# Recognition of a cyanobacterial adenylate kinase by a helical minibinder

The starting design, a 94-residue minibinder, lay with its second helix against adenylate kinase 1 from Nostoc sp. Every structure and binding outcome described here came from computation rather than experiment.

Target: MTRLIFLGPPGAGKGTQAQILAEHLHIPHISTGDILRQAMKEQTPLGIKAQSYVDSGELVPDQLVQDLVEERLEQADAKSGWILDGFPRKVTQAAFLEELLQKTGQGGERVVNLDAADDVVVARLLSRGRKDDTEEVIRRRLEIYRSDTAPLIDYYSDRQKLLTINGDQSQEEVTHELKATLGS

Starting design: RRDRGGVSALDLIRYQAGVPPPFSDEQQEAAFDFLMFGPIYADEVFADLAAGVERLSDEEAERLRRQLRRKRRRLRNPDSRDLLRRAIAVLDRR

Binder F32, L35, M36 and F37 covered a largely nonpolar surface that included target L36, M40, V54 and V65. Binder E29 and D33 formed salt bridges with target R37 and R89 respectively, while E44 and D48 shared target R141. Helix 1 and the binder's 71–80 stretch flanked target residues 53–59. Each mutant was made from, and compared with, the best design so far, called the incumbent.

## Mutant 1

The Y15S/F32L/D43E/K71M mutant was predicted to bind less avidly than the incumbent. Leucine at 32 kept target L36 and V54 but no longer reached R37 or M40. Binder S15 and M71 lost hydrogen bonds to the target backbone, and E43 only grazed target I144. Any of these losses could have contributed.

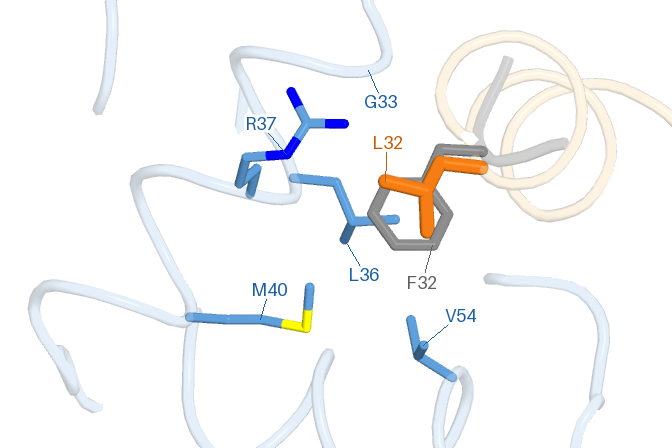
F32L beside target L36, R37, M40 and V54, with the old side chain gray, the new one orange and target residues blue. In every panel, a dashed line is a polar contact in that particular model; only those that persist from model to model count as bonds in the text.

## Mutant 2

For variant Q28D/M36N/F37T/R55Y, computed affinity was far lower, and no reliable pose emerged. Binder M36 and F37 had both packed against target T32 and V65, whereas Q28 and R55 had no steady contacts. Small polar replacements plausibly left that nonpolar patch unfilled.

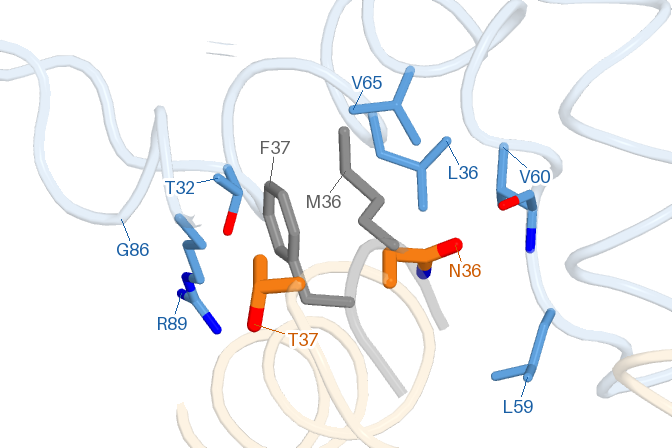
M36N and F37T, overlaid on the earlier pose, near target T32, L36, V65 and R89.

## Mutant 3

With R1H, I40S, K71N and S80F, the complex was expected to be much less stable, and the binder could not be placed with confidence. Binder I40 had rested on target R89 and D148, while K71 and S80 had hydrogen-bonded to the backbone of target S56 and L59. Phenylalanine lacks serine's hydroxyl, although the damage could not be assigned to one mutation.

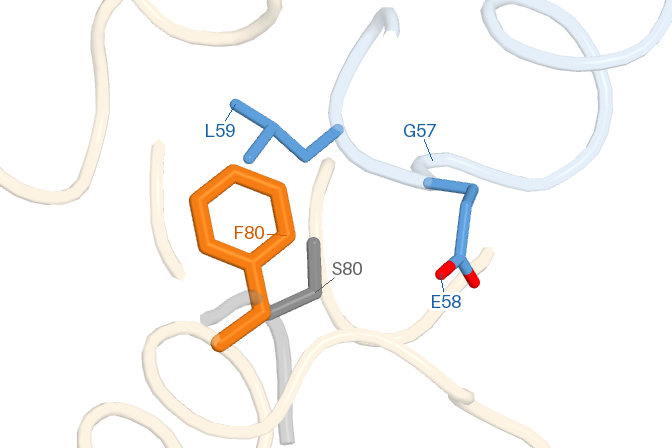
S80F beside target G57, E58 and L59.

## Mutant 4

S8E, F32I, R76M and S80K gave what was predicted to be a far poorer binder. Like leucine, isoleucine at 32 missed target R37 and M40. Neutral M76 lost arginine's salt bridge with target E58, and K80 gave up the hydrogen bond to target L59. Binder E8 stayed off the interface.

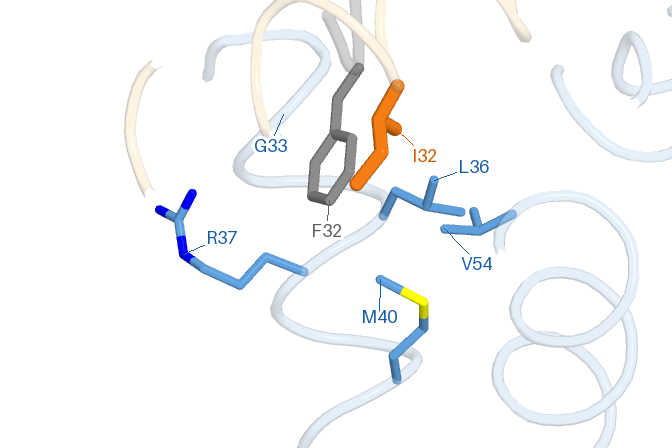
F32I beside target L36, R37, M40 and V54.

## Mutant 5

Put simply, F32Y left the modelled binder sticking about as tightly as before. Tyrosine retained all four partners, target L36, R37, M40 and V54, suggesting that the ring mattered more than the hydroxyl. Phenylalanine remained in the incumbent.

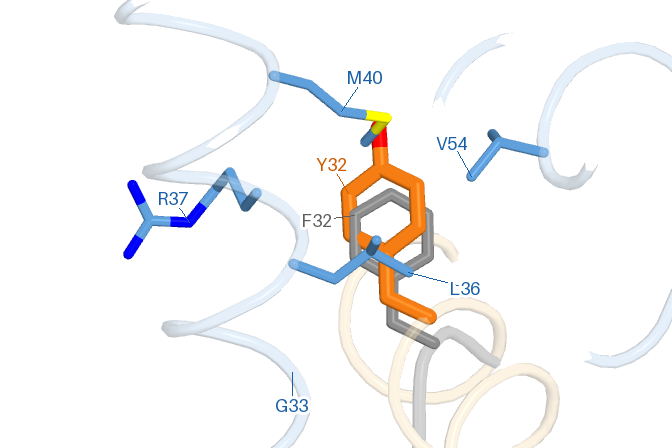
F32Y beside target L36, R37, M40 and V54.

## Mutant 6

The E44A mutant was predicted to bind much as the incumbent did, and was not kept. Alanine abandoned the salt bridge with target R141 and merely brushed I144. That bridge appeared dispensable, perhaps because binder D48 also paired with the arginine.

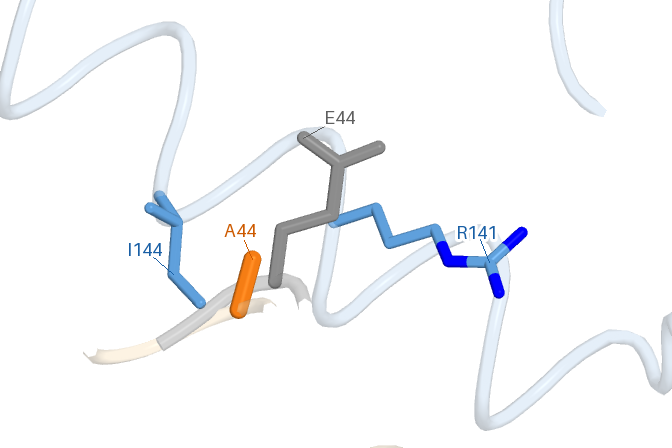
E44A near target R141 and I144.

## Mutant 7

Variant D48N/K71Y/L75F had lower computed affinity. Uncharged N48 lost the salt bridge with target R141, and Y71 lost the hydrogen bond to target S56. Binder F75 extended its packing from target E58 to S56, but any benefit was apparently outweighed.

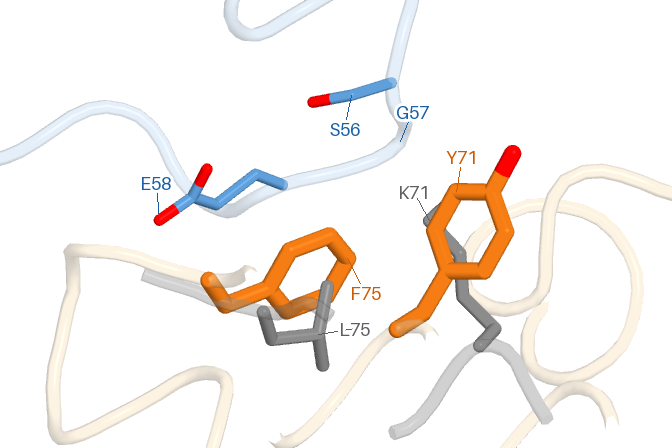
L75F and K71Y beside target S56, G57 and E58.

## Mutant 8

With D25A, the complex was expected to be about as stable as before. Neither side chain at this position in helix 2 steadily touched the target, and the mutation was not retained.

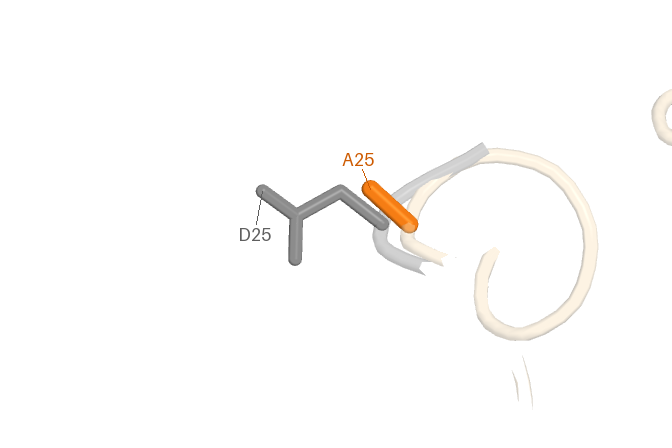
D25A, with no target residue close enough to draw.

## Mutant 9

R1F, Y15F, A47S and D48Y yielded a binder predicted to be on par with the incumbent, which stayed. Binder Y48 exchanged its salt bridge for packing on target D132, V137 and R141 and a hydrogen bond to D133. Meanwhile F15 lost its hydrogen bond to target V54, and binder R76 let go of target Y53 and E58. Gains and losses may have cancelled.

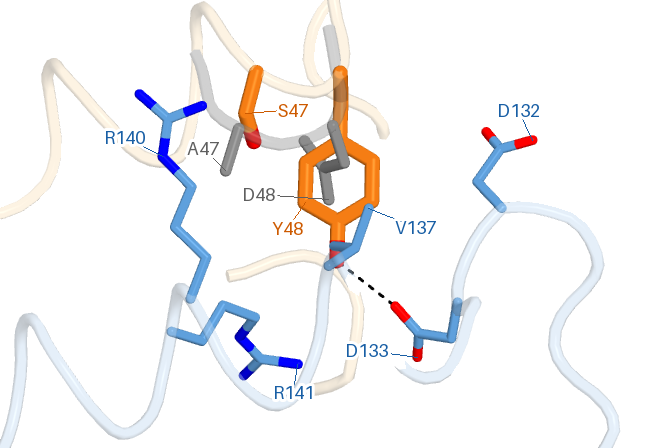
D48Y and A47S near target D132, D133, V137, R140 and R141.

## Mutant 10

D25G, L35N, F37I and R55E made the binder stick less tightly in the model. Binder N35 preserved the backbone hydrogen bond with target V60 but stopped packing on V54 and G57. Binder I37 retained only target R89, losing T32, V65 and F87. Since positions 25 and 55 made no steady contact, reduced packing was the likelier cause.

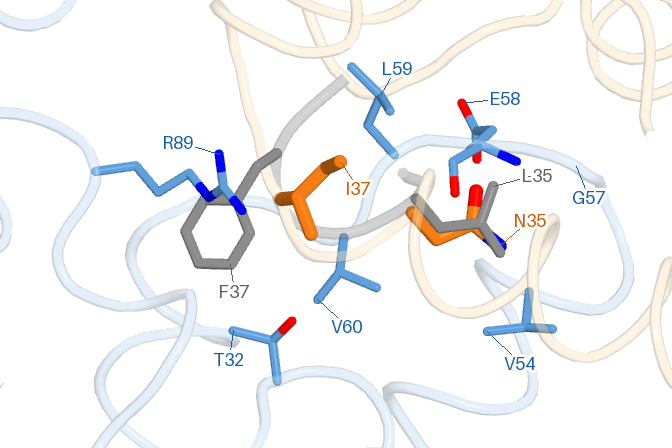
L35N and F37I near target T32, V54, G57, V60 and R89.

## Mutant 11

The E29D/L35G/I40V/R76A mutant was predicted to bind far less avidly, and its position on the target was uncertain. Glycine removed the side chain that had covered target V54, and also tends to destabilize helices. Alanine at 76 could not pair with target E58. The shares of the subtler mutations at 29 and 40 were unknown.

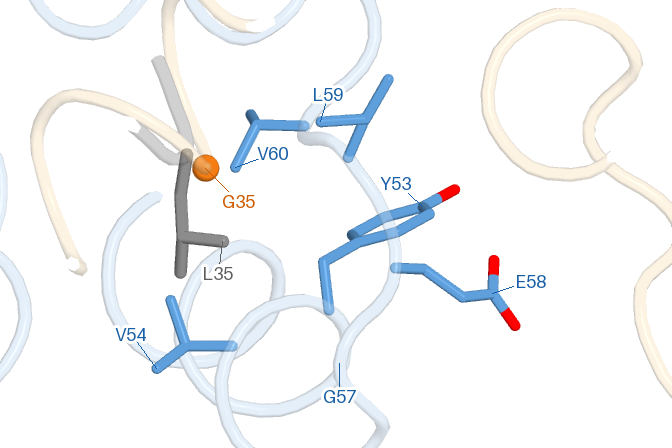
L35G beside target V54, G57, L59 and V60.

## Mutant 12

For variant R2G/E29D/M36L/L75F, computed affinity was higher, and it became the incumbent. The shorter D29 kept the salt bridge with target R37 while escaping the like charge of target D34. Binder L36 still packed on target T32 and L36, trading V65 for V60, and F75 added target S56. Binder G2 made no steady contact. Less repulsion and altered packing were both plausible contributors.

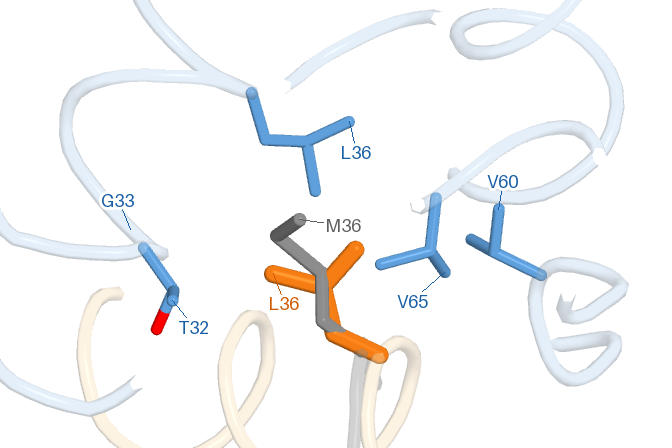
M36L among target T32, L36, V60 and V65.

## Mutant 13

With Q16T, D29E, D33E and L36Q, the complex was expected to be much less stable. Binder E33 left target T32 and R89 for R37, which binder E29 already engaged. Binder Q36 hydrogen-bonded to the backbone of target E58 and V60 but packed only on L36, and T16 lost its hydrogen bond to target G57. The new polar bonds seemingly could not repay these losses.

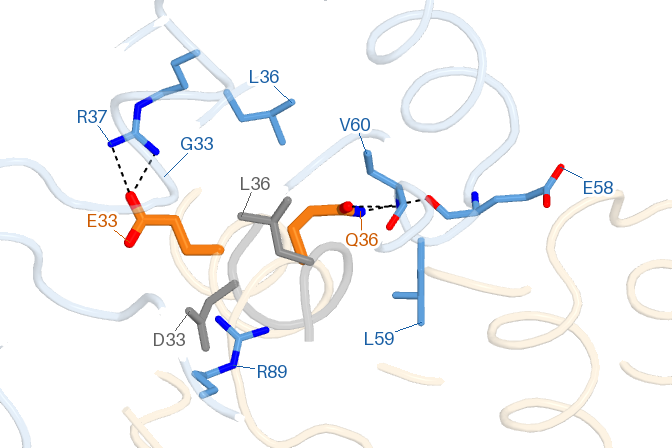
L36Q and D33E near target L36, R37, E58, V60 and R89.

## Mutant 14

Q16M, F32Y and P39A produced a binder predicted to be better, and all three were carried forward. Binder M16 traded its hydrogen bond for light contact with target S56, G57 and L59, while A39 only skimmed L59. Binder Y32 kept the same partners and had been neutral alone. The contacts did not clearly explain the gain, though replacing proline may have eased helix 2.

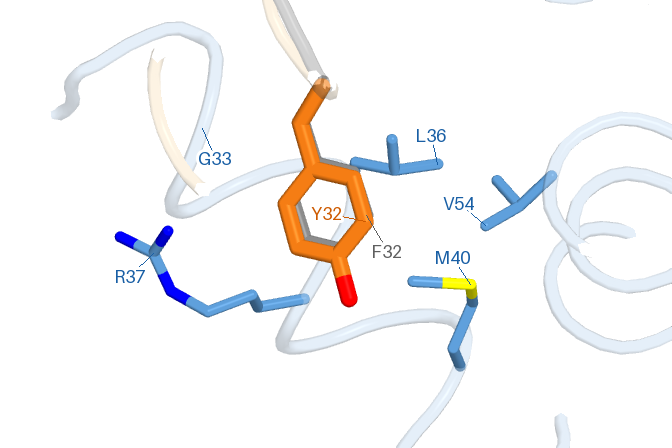
F32Y against target L36, R37, M40 and V54.

## Mutant 15

Put simply, F46I made the modelled binder stick more tightly, and it joined the incumbent. Neither residue steadily touched the target. Elsewhere, binder Y41 regained a hydrogen bond to target R89 and binder L83 left target L59. The benefit was presumably indirect, perhaps through the seating of helix 2.

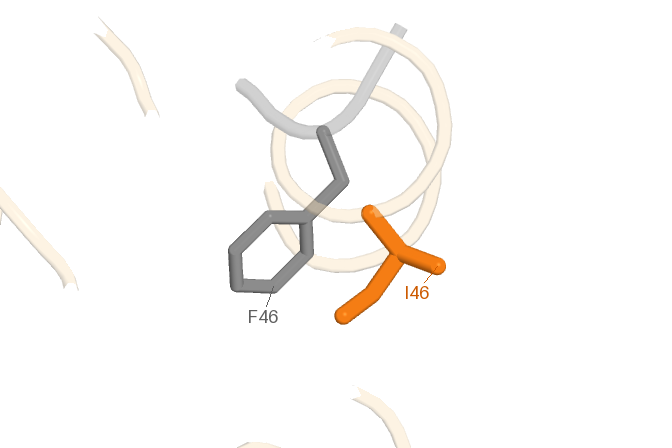
F46I, with no target residue near enough to show.

## Mutant 16

The D3L/E26A/E44V/N77R mutant was predicted to bind less avidly. Binder R77 spread across target L59, V60 and P61, shifting a hydrogen bond from L59 to V60, and binder I40 lost target R89. Binder V44 forfeited the bridge to target R141, but alanine had been tolerated there earlier, so the cause remained unclear.

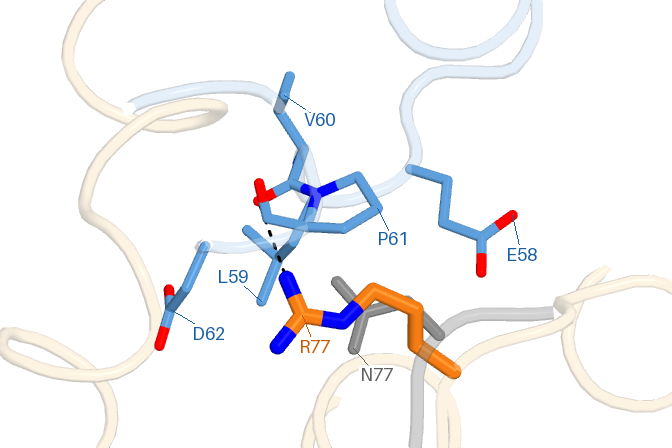
N77R along target E58, L59, V60 and P61.

## Mutant 17

Variant F37Y/E44I/K71A/N77Q had lower computed affinity. Binder Y37 gained a hydrogen bond to the backbone of target G86 but lost V65. Binder A71 and Q77 lost hydrogen bonds to target S56 and L59, while I44 and D33 lacked the former bridges to target R141 and R89. The hydroxyl's separate effect could not be judged.

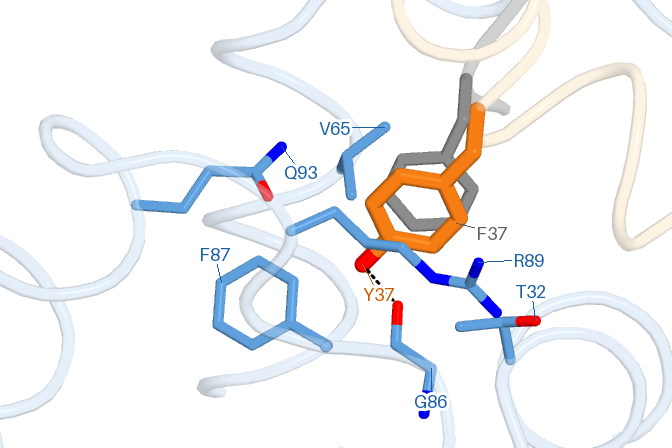
F37Y among target T32, V65, G86, F87 and R89.

## Mutant 18

With F37N, A39P and D48E, the complex was expected to be less stable. Binder N37 hydrogen-bonded to the backbone of target G86 but surrendered all the ring's packing, a likely cost. Proline returned to helix 2 without adding contact, and binder 48 moved its salt bridge from target R140 to R130.

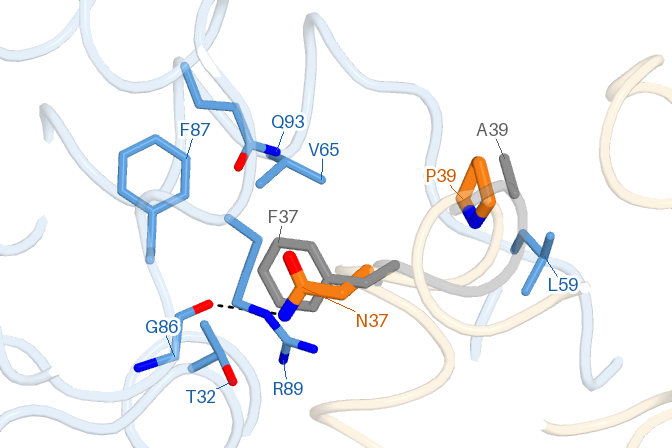
F37N and A39P near target T32, L59, V65, G86, F87 and R89.

## The final design

The best design overall was mutant 15, carrying R2G, Q16M, E29D, F32Y, M36L, P39A, F46I and L75F. It was predicted to bind far better than the starting design, with a confidently modelled interface.

Final design: RGDRGGVSALDLIRYMAGVPPPFSDEQQDAAYDFLLFGAIYADEVIADLAAGVERLSDEEAERLRRQLRRKRRRFRNPDSRDLLRRAIAVLDRR

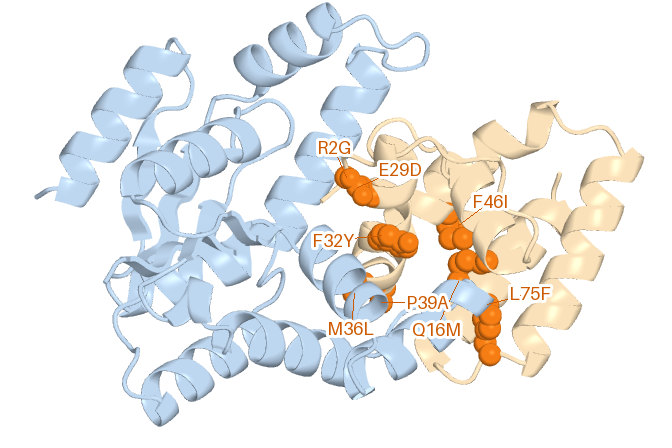
The final complex, with the target pale blue, the binder pale orange and side chains differing from the start as orange spheres.

## What the target wanted

The predictions favored a hydrophobic face on binder helix 2: phenylalanine or tyrosine at 32 to reach target R37 and M40, leucine at 35 over target V54, leucine or methionine at 36, and phenylalanine at 37 against target T32, V65, F87 and R89. Around it, the best design used aspartates at 29 and 33 for target R37 and R89, I40 against R89, and Y15, K71, R76, N77 and S80 to hydrogen-bond along target residues 54–59. Positions 44 and 48 appeared more forgiving, and isoleucine was favored at 46 despite lying off the interface.

The predictions disfavored aliphatic residues at 32, small or polar ones at 35–37, any replacement tried for F37, and stripping several flanking hydrogen bonds at once. Because most mutations arrived in groups, these preferences remained inferences; only F46I showed a predicted gain on its own.